Target, the pH 6 antigen of Yersinia pestis: STVINSKDVSGEVTVKQGNTFHVDFAPNTGEIFAGKQPGDVTMFTLTMGDTAPHGGWRLIPTGDSKGGYMISADGDYVGLYSYMMSWVGIDNNWYINDDSPKDIKDHLYVKAGTVLKPTTYKFTGRVEEYVF

Starting design, a 64-residue minibinder: MKLTKEQKRKIREVLKHINNEEFRELALAFLDQLPDEDDEDAEQDDSAVKFLLQMYYIILKRLQ

Computed backbone of the complex, before any changes:
Amino acid sequence: STVINSKDVSGEVTVKQGNTFHVDFAPNTGEIFAGKQPGDVTMFTLTMGDTAPHGGWRLIPTGDSKGGYMISADGDYVGLYSYMMSWVGIDNNWYINDDSPKDIKDHLYVKAGTVLKPTTYKFTGRVEEYVF
Amino acid sequence: MKLTKEQKRKIREVLKHINNEEFRELALAFLDQLPDEDDEDAEQDDSAVKFLLQMYYIILKRLQ
Repeated sequence: STVINSKDVSGEVTVKQGNTFHVDFAPNTGEIFAGKQPGDVTMFTLTMGDTAPHGGWRLIPTGDSKGGYMISADGDYVGLYSYMMSWVGIDNNWYINDDSPKDIKDHLYVKAGTVLKPTTYKFTGRVEEYVF
Repeated sequence: MKLTKEQKRKIREVLKHINNEEFRELALAFLDQLPDEDDEDAEQDDSAVKFLLQMYYIILKRLQ
């Protein structure tokens, strides 16, 4: 065989310390308008992860959010749903069993047809990581 | 789709290997509440099945 072209190649990769337990819970930055929602609308985003060994995660609604609700400044309750987690009715928490070191990126949303008022809605809760 | 009795039995045997008593009791109770093929009128709770299957596969992987 005959070599007709060549090029030397090299590169570097930087290995970083892995992320430990971390949780980010934030309101949706998009505009949400009052009225009947034409589709499913994200209210909050949740990112959680840990590179240490684990089995799963739960989101525990607390205070007025117990049962999986946002509460408005006017005292109205609006139910939330999760794309990634399962609602477990025995103890009324959201769960995801996932032992991967990659982050879980989830949304808490209201379903299409939900009527929202032009007011502030609040959710409070606690994220727990567990082993089996 | 509903879990069959045989599927529930297989899941139950794996869930018994959970070391954490709280989660073992939760998972077994939840499994026992799910309808099977004999509960013709009952609706399947897909969220509950997802929760149990995720747990089942993680534990099964660790037993092998």

The site is a patch of strands and adjoining loops. The target offers hydrophobic surface at V88, I90, Y95, Y130 and F132, along with polar groups at S86 and N97 and charges at R58 and D99. The binder meets it mainly with helix 2 and helix 3. Nothing here has been measured: all structures, contacts and effects on binding are computed predictions. Each mutant is built on the running best and compared with it.

## Mutant 1: F23I+M55Y

Binder F23, on helix 2, rests against target Y130, while binder M55, on helix 3, lies against target N97 and F132. F23I+M55Y, when placed in the starting design, shifts predicted binding very unfavorably, and the pair is dropped.

The mutant cannot be placed reliably on the target, so there are no new contacts to read. Tyrosine may be too bulky and rigid for the methionine's space, or the ring at 23 may be missed. This mutant alone cannot separate the two.

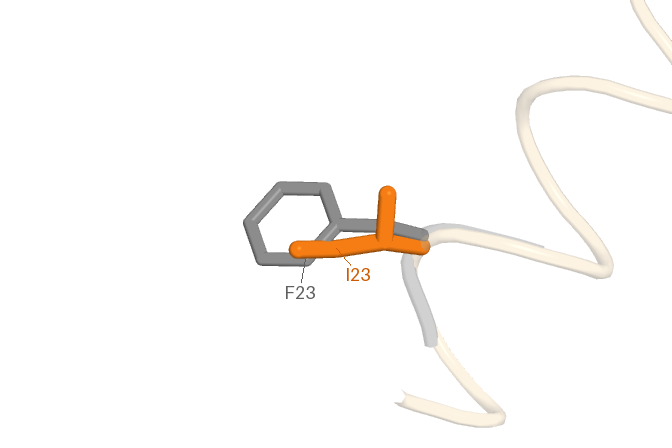
F23I with the old binder laid onto the new pose; in the close-ups, old side chains are gray, new ones orange and any target residues blue. Here and below, any dashes link polar atoms that lie close in one sampled model; the text follows the consensus of the predictions, so the two can differ.

## Mutant 2: S47D

Binder S47, on helix 3, sits against target S86 and hydrogen bonds to it through both backbone and side chain. Looking at S47D, the predicted binding verdict is slightly favorable, and it joins the running best.

D47 keeps the backbone bond and the packing with S86, but trades the other bond for one to the backbone of target W87. A carboxylate is a good acceptor for a backbone NH, and swapping one hydrogen bond for a somewhat better one would fit the small gain.

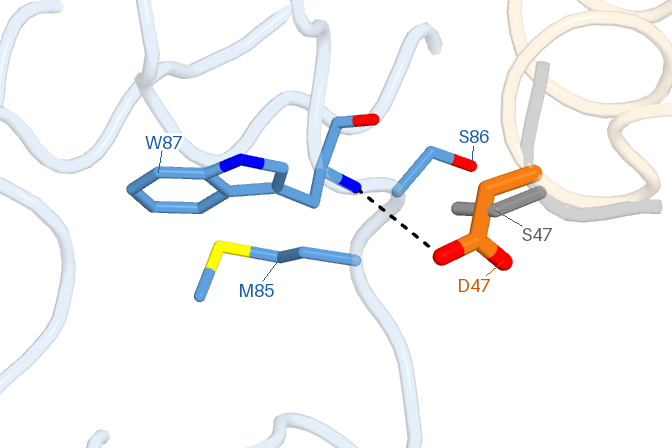
S47D beside target M85, S86 and W87.

## Mutant 3: M55V

Binder M55, which touches target N97 and F132, now changes alone. Engineered into the running best, M55V is predicted to loosen binding severely, so methionine stays.

No trustworthy complex emerges. Valine is shorter, branches next to the backbone and is less comfortable in a helix, so it probably cannot fill the space that the long, flexible methionine does. Being hydrophobic seems insufficient here.

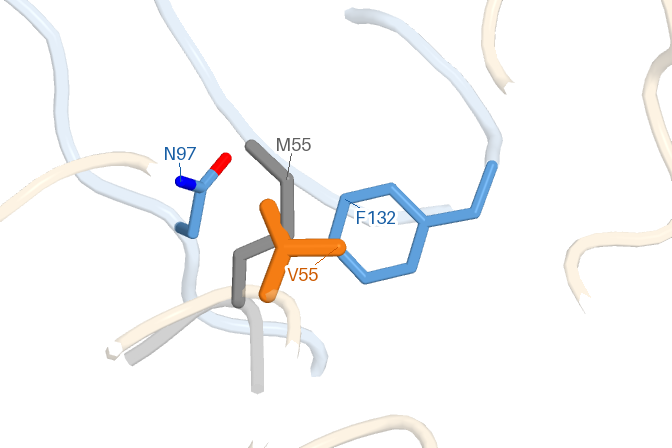
M55V with target N97 and F132.

## Mutant 4: N19Q

Binder N19 lies in the loop before helix 2 and only grazes target F132. N19Q is flagged as a possible no-op for predicted affinity and is not carried forward.

Q19 makes the same glancing contact, and an amide longer by one methylene probably matters little at the rim of the site. Elsewhere, binder L26 loses its contact with target I90 at no apparent cost.

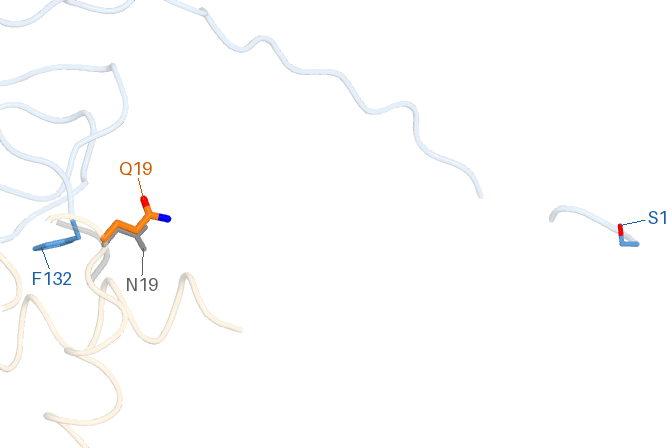
N19Q near target S1 and F132.

## Mutant 5: F30V

Binder F30, on helix 2, presses against target V88 and I90. Placed in the running best, F30V shifts modelled binding favorably by a large margin, and it is kept.

V30 touches only I90, but the interface grows elsewhere. Binder N20 now hydrogen bonds to the backbone of target V131 and leans on F132, and binder E22 recovers the salt bridge to target R58 seen in the starting design. Binder F23 gives up a contact with F132. A plausible reading is that the large ring at 30 props helix 2 away, and a smaller residue lets the helix and its preceding loop settle.

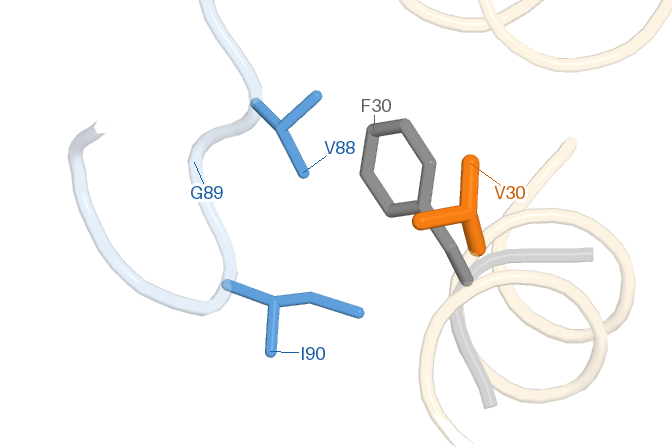
F30V against target V88, G89 and I90.

## Mutant 6: I58A

Binder I58, on helix 3, nestles among target N97, D98, D99 and F132. For I58A, the computed binding verdict is strongly unfavorable, and isoleucine is retained.

The prediction finds no dependable binding mode. Cutting the side chain to a methyl group probably leaves a gap against F132 and the neighboring polar residues, whose carbon atoms also provide packing surface. Alanine's liking for helices evidently does not compensate.

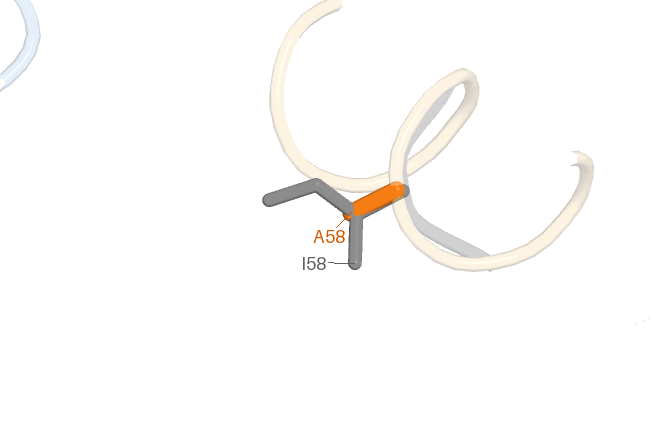
I58A, with the old binder superimposed on the new pose.

## Mutant 7: Q54S

Binder Q54, on helix 3, lies along target N97 and hydrogen bonds to its backbone. Built into the running best, Q54S is expected to loosen binding slightly, so it is left out.

S54 still forms a hydrogen bond with N97, but the backbone bond and the packing are gone. Binder N20 also loses its bond to target V131, while binder D47 gains contact with target W87. Serine seems to supply the polarity without glutamine's reach.

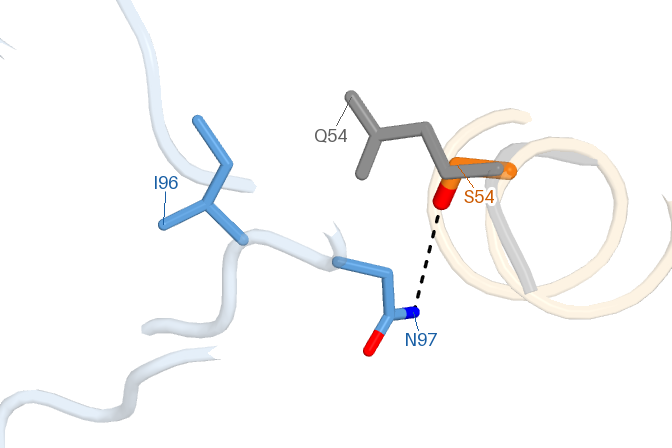
Q54S beside target I96 and N97.

## Mutant 8: F23I+Q33N

Both positions are on helix 2. In the running best, binder F23 contacts target Y95 and Y130, and binder Q33 contacts target I90. The flag on F23I+Q33N is a predicted affinity gain, and both mutations go forward.

I23 keeps Y130 and exchanges Y95 for target F132. N33 stays on I90, although binder V30 no longer does. The smaller side chains may seat the helix better, but neither can take the credit alone. Since isoleucine is acceptable at 23 here, M55Y becomes the likelier cause of the loss in mutant 1, with the caveat that the backgrounds differ.

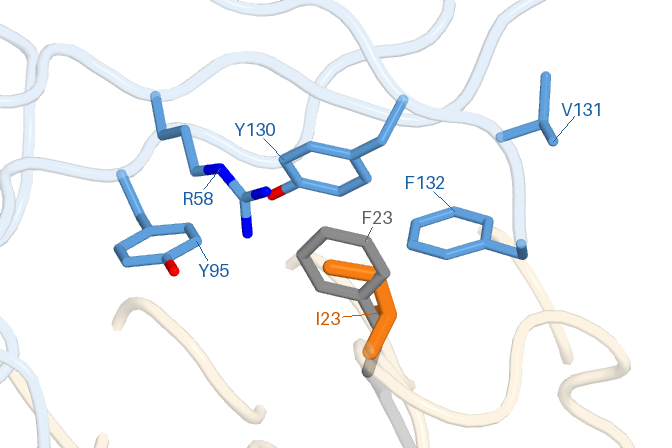
F23I among target R58, Y95, Y130, V131 and F132.

## Mutant 9: A29F

Binder A29, on helix 2, just brushes target I90. A29F, when added to the running best, nudges predicted binding in the unfavorable direction, and alanine stays.

F29 does make fuller contact with I90, so the contacts do not explain the slight loss. As with F30, an aromatic ring may be more bulk than this part of the site comfortably takes.

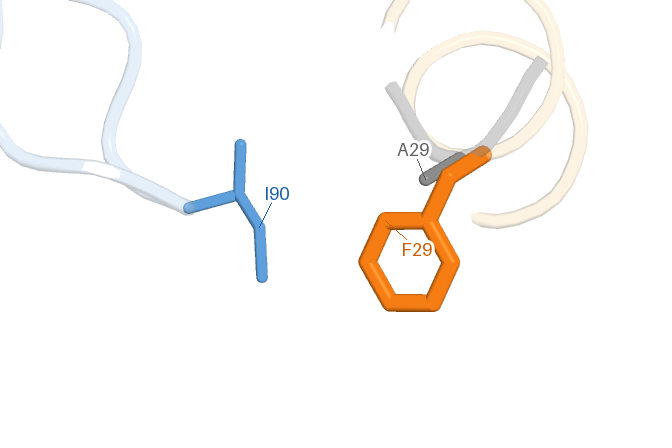
A29F next to target I90.

## Mutant 10: N20Y

Binder N20, in the loop, hydrogen bonds to the backbone of target V131 and rests on F132. Looking at N20Y, the modelled verdict on binding is very unfavorable, and the mutation is discarded.

The binder's placement becomes too uncertain to assign contacts. Tyrosine could in principle stack with F132, but its hydroxyl sits much farther out than asparagine's amide. It probably forfeits the backbone bond and crowds the loop as well.

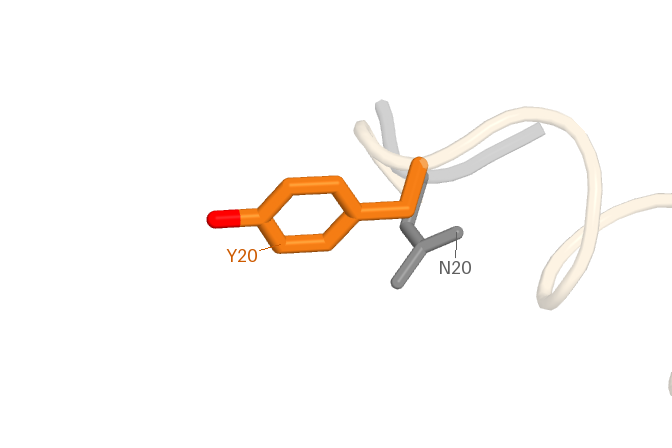
N20Y, with the old binder overlaid on the new pose.

## Mutant 11: F51N+Q54H

Binder F51, on helix 3, covers target V88, Y95 and N97, and its backbone hydrogen bonds to N97. Binder Q54, a turn away, also grips N97. Engineered into the running best, F51N+Q54H greatly loosens predicted binding, and neither mutation is kept.

There is no reliable arrangement to inspect. A small polar asparagine would be a poor cover for V88 and Y95, and histidine may not reproduce glutamine's hydrogen bond geometry. Either or both could be responsible.

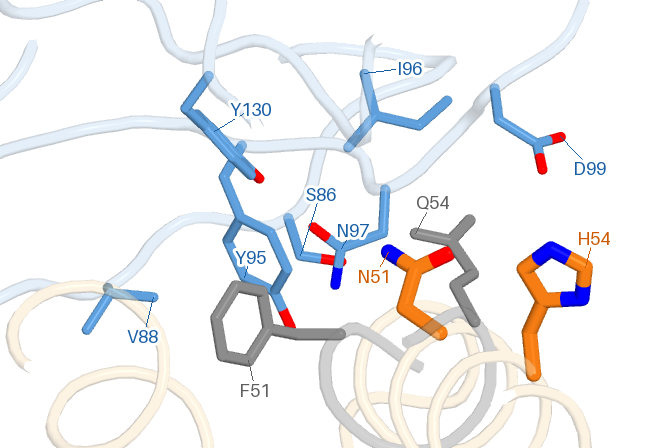
F51N+Q54H with surrounding target residues, including V88, Y95 and N97.

## Mutant 12: D47F+F51L

Binder D47 touches and hydrogen bonds with target S86 and W87, while binder F51 spans target V88, Y95 and N97. D47F+F51L is flagged for a large predicted affinity loss, leaving the running best unchanged.

The complex is again poorly defined. A phenyl ring at 47 cannot accept the hydrogen bond from the W87 backbone, and leucine at 51 lacks the broad aromatic face. Both mutants that replace F51 fare badly, which suggests that it matters, but each carries a second mutation.

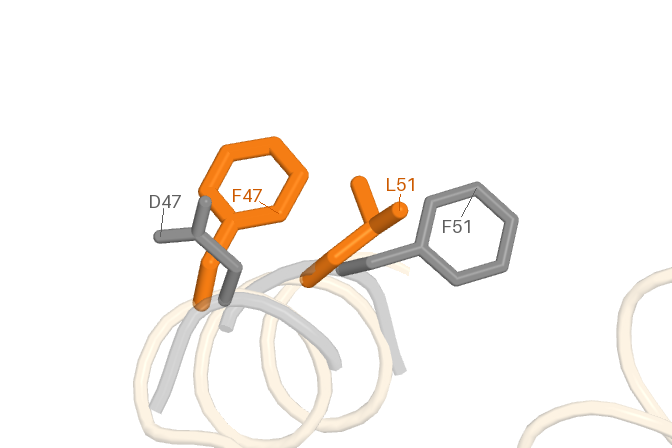
D47F+F51L, with the old binder laid onto the new pose.

## Mutant 13: R62Y

Binder R62, near the end of helix 3, forms a salt bridge with target D99 and a hydrogen bond to the backbone of target H54. R62Y, placed in the running best, leaves computed binding about where it was, so arginine stays.

Y62 replaces both interactions with a hydrogen bond to D99. The charge appears dispensable, perhaps because salt bridges at an interface edge compete with water and often add little.

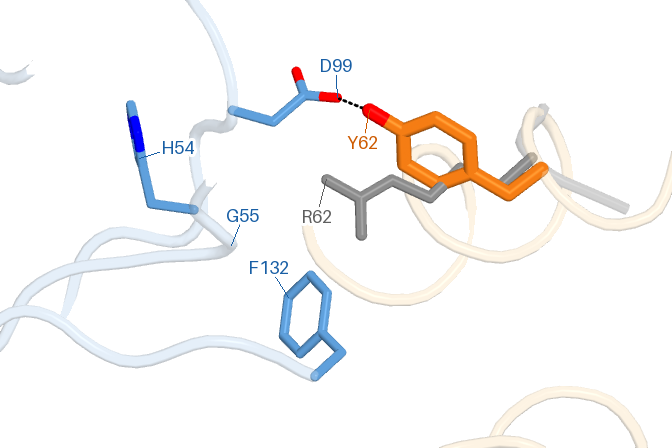
R62Y with target H54, G55, D99 and F132.

## Mutant 14: L26R

Binder L26, on helix 2, sits against target I90 and Y95. For L26R, the predicted binding verdict is neutral, and leucine is retained.

R26 reaches target D91, packing against it and forming a salt bridge, and it hydrogen bonds to Y95. Binder V30 also regains contact with I90. However, the new positive charge lies close to target R58, and that repulsion, together with the lost leucine packing, may cancel the gains.

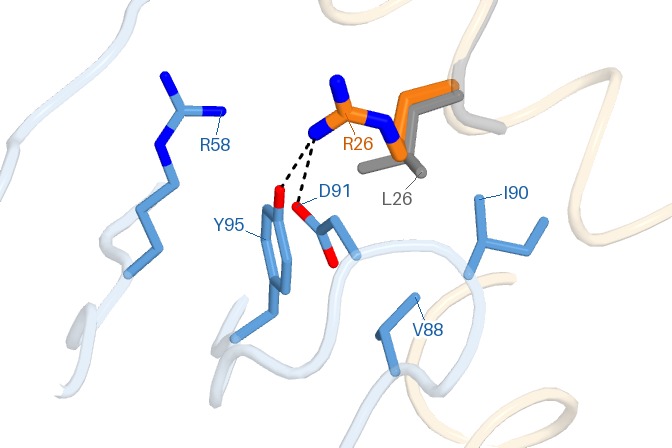
L26R among target R58, V88, I90, D91 and Y95.

## The best design

The overall best is S47D+F30V+F23I+Q33N, which is predicted to bind far better than the start and has a confidently modelled interface.

Its sequence: MKLTKEQKRKIREVLKHINNEEIRELALAVLDNLPDEDDEDAEQDDDAVKFLLQMYYIILKRLQ

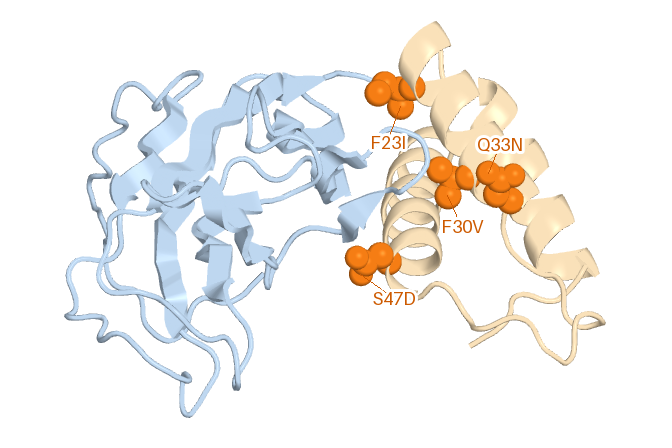
The whole final complex, with the target pale blue, the binder pale orange and the side chains that differ from the start as orange spheres.

## What this target wants

The predictions favor a hydrophobic core on binder helix 3, with F51, M55 and I58 covering target V88, Y95, N97 and F132. Keep a long, flexible side chain at 55 and a substantial aliphatic one at 58, where single mutations to smaller residues are very costly. An aromatic ring at 51 also looks preferred, though that rests on double mutants.

Around the core, the predictions favor polar side chains sized to reach the target's backbone: binder N20 to V131, D47 to W87 and Q54 to N97. The advantage over serine at 47 and 54 is slight, whereas tyrosine at 20 is strongly disfavored.

On helix 2, modest size does best. Valine at 30 is the clearest gain, alanine is slightly preferred to phenylalanine at 29, and I23 with N33 helps as a pair. Avoid aromatic bulk facing target I90. Binder positions 19, 26 and 62 tolerate the replacements tried, but even a new salt bridge from 26 brings no predicted gain, so judge an added contact by what it displaces and by the charges around it.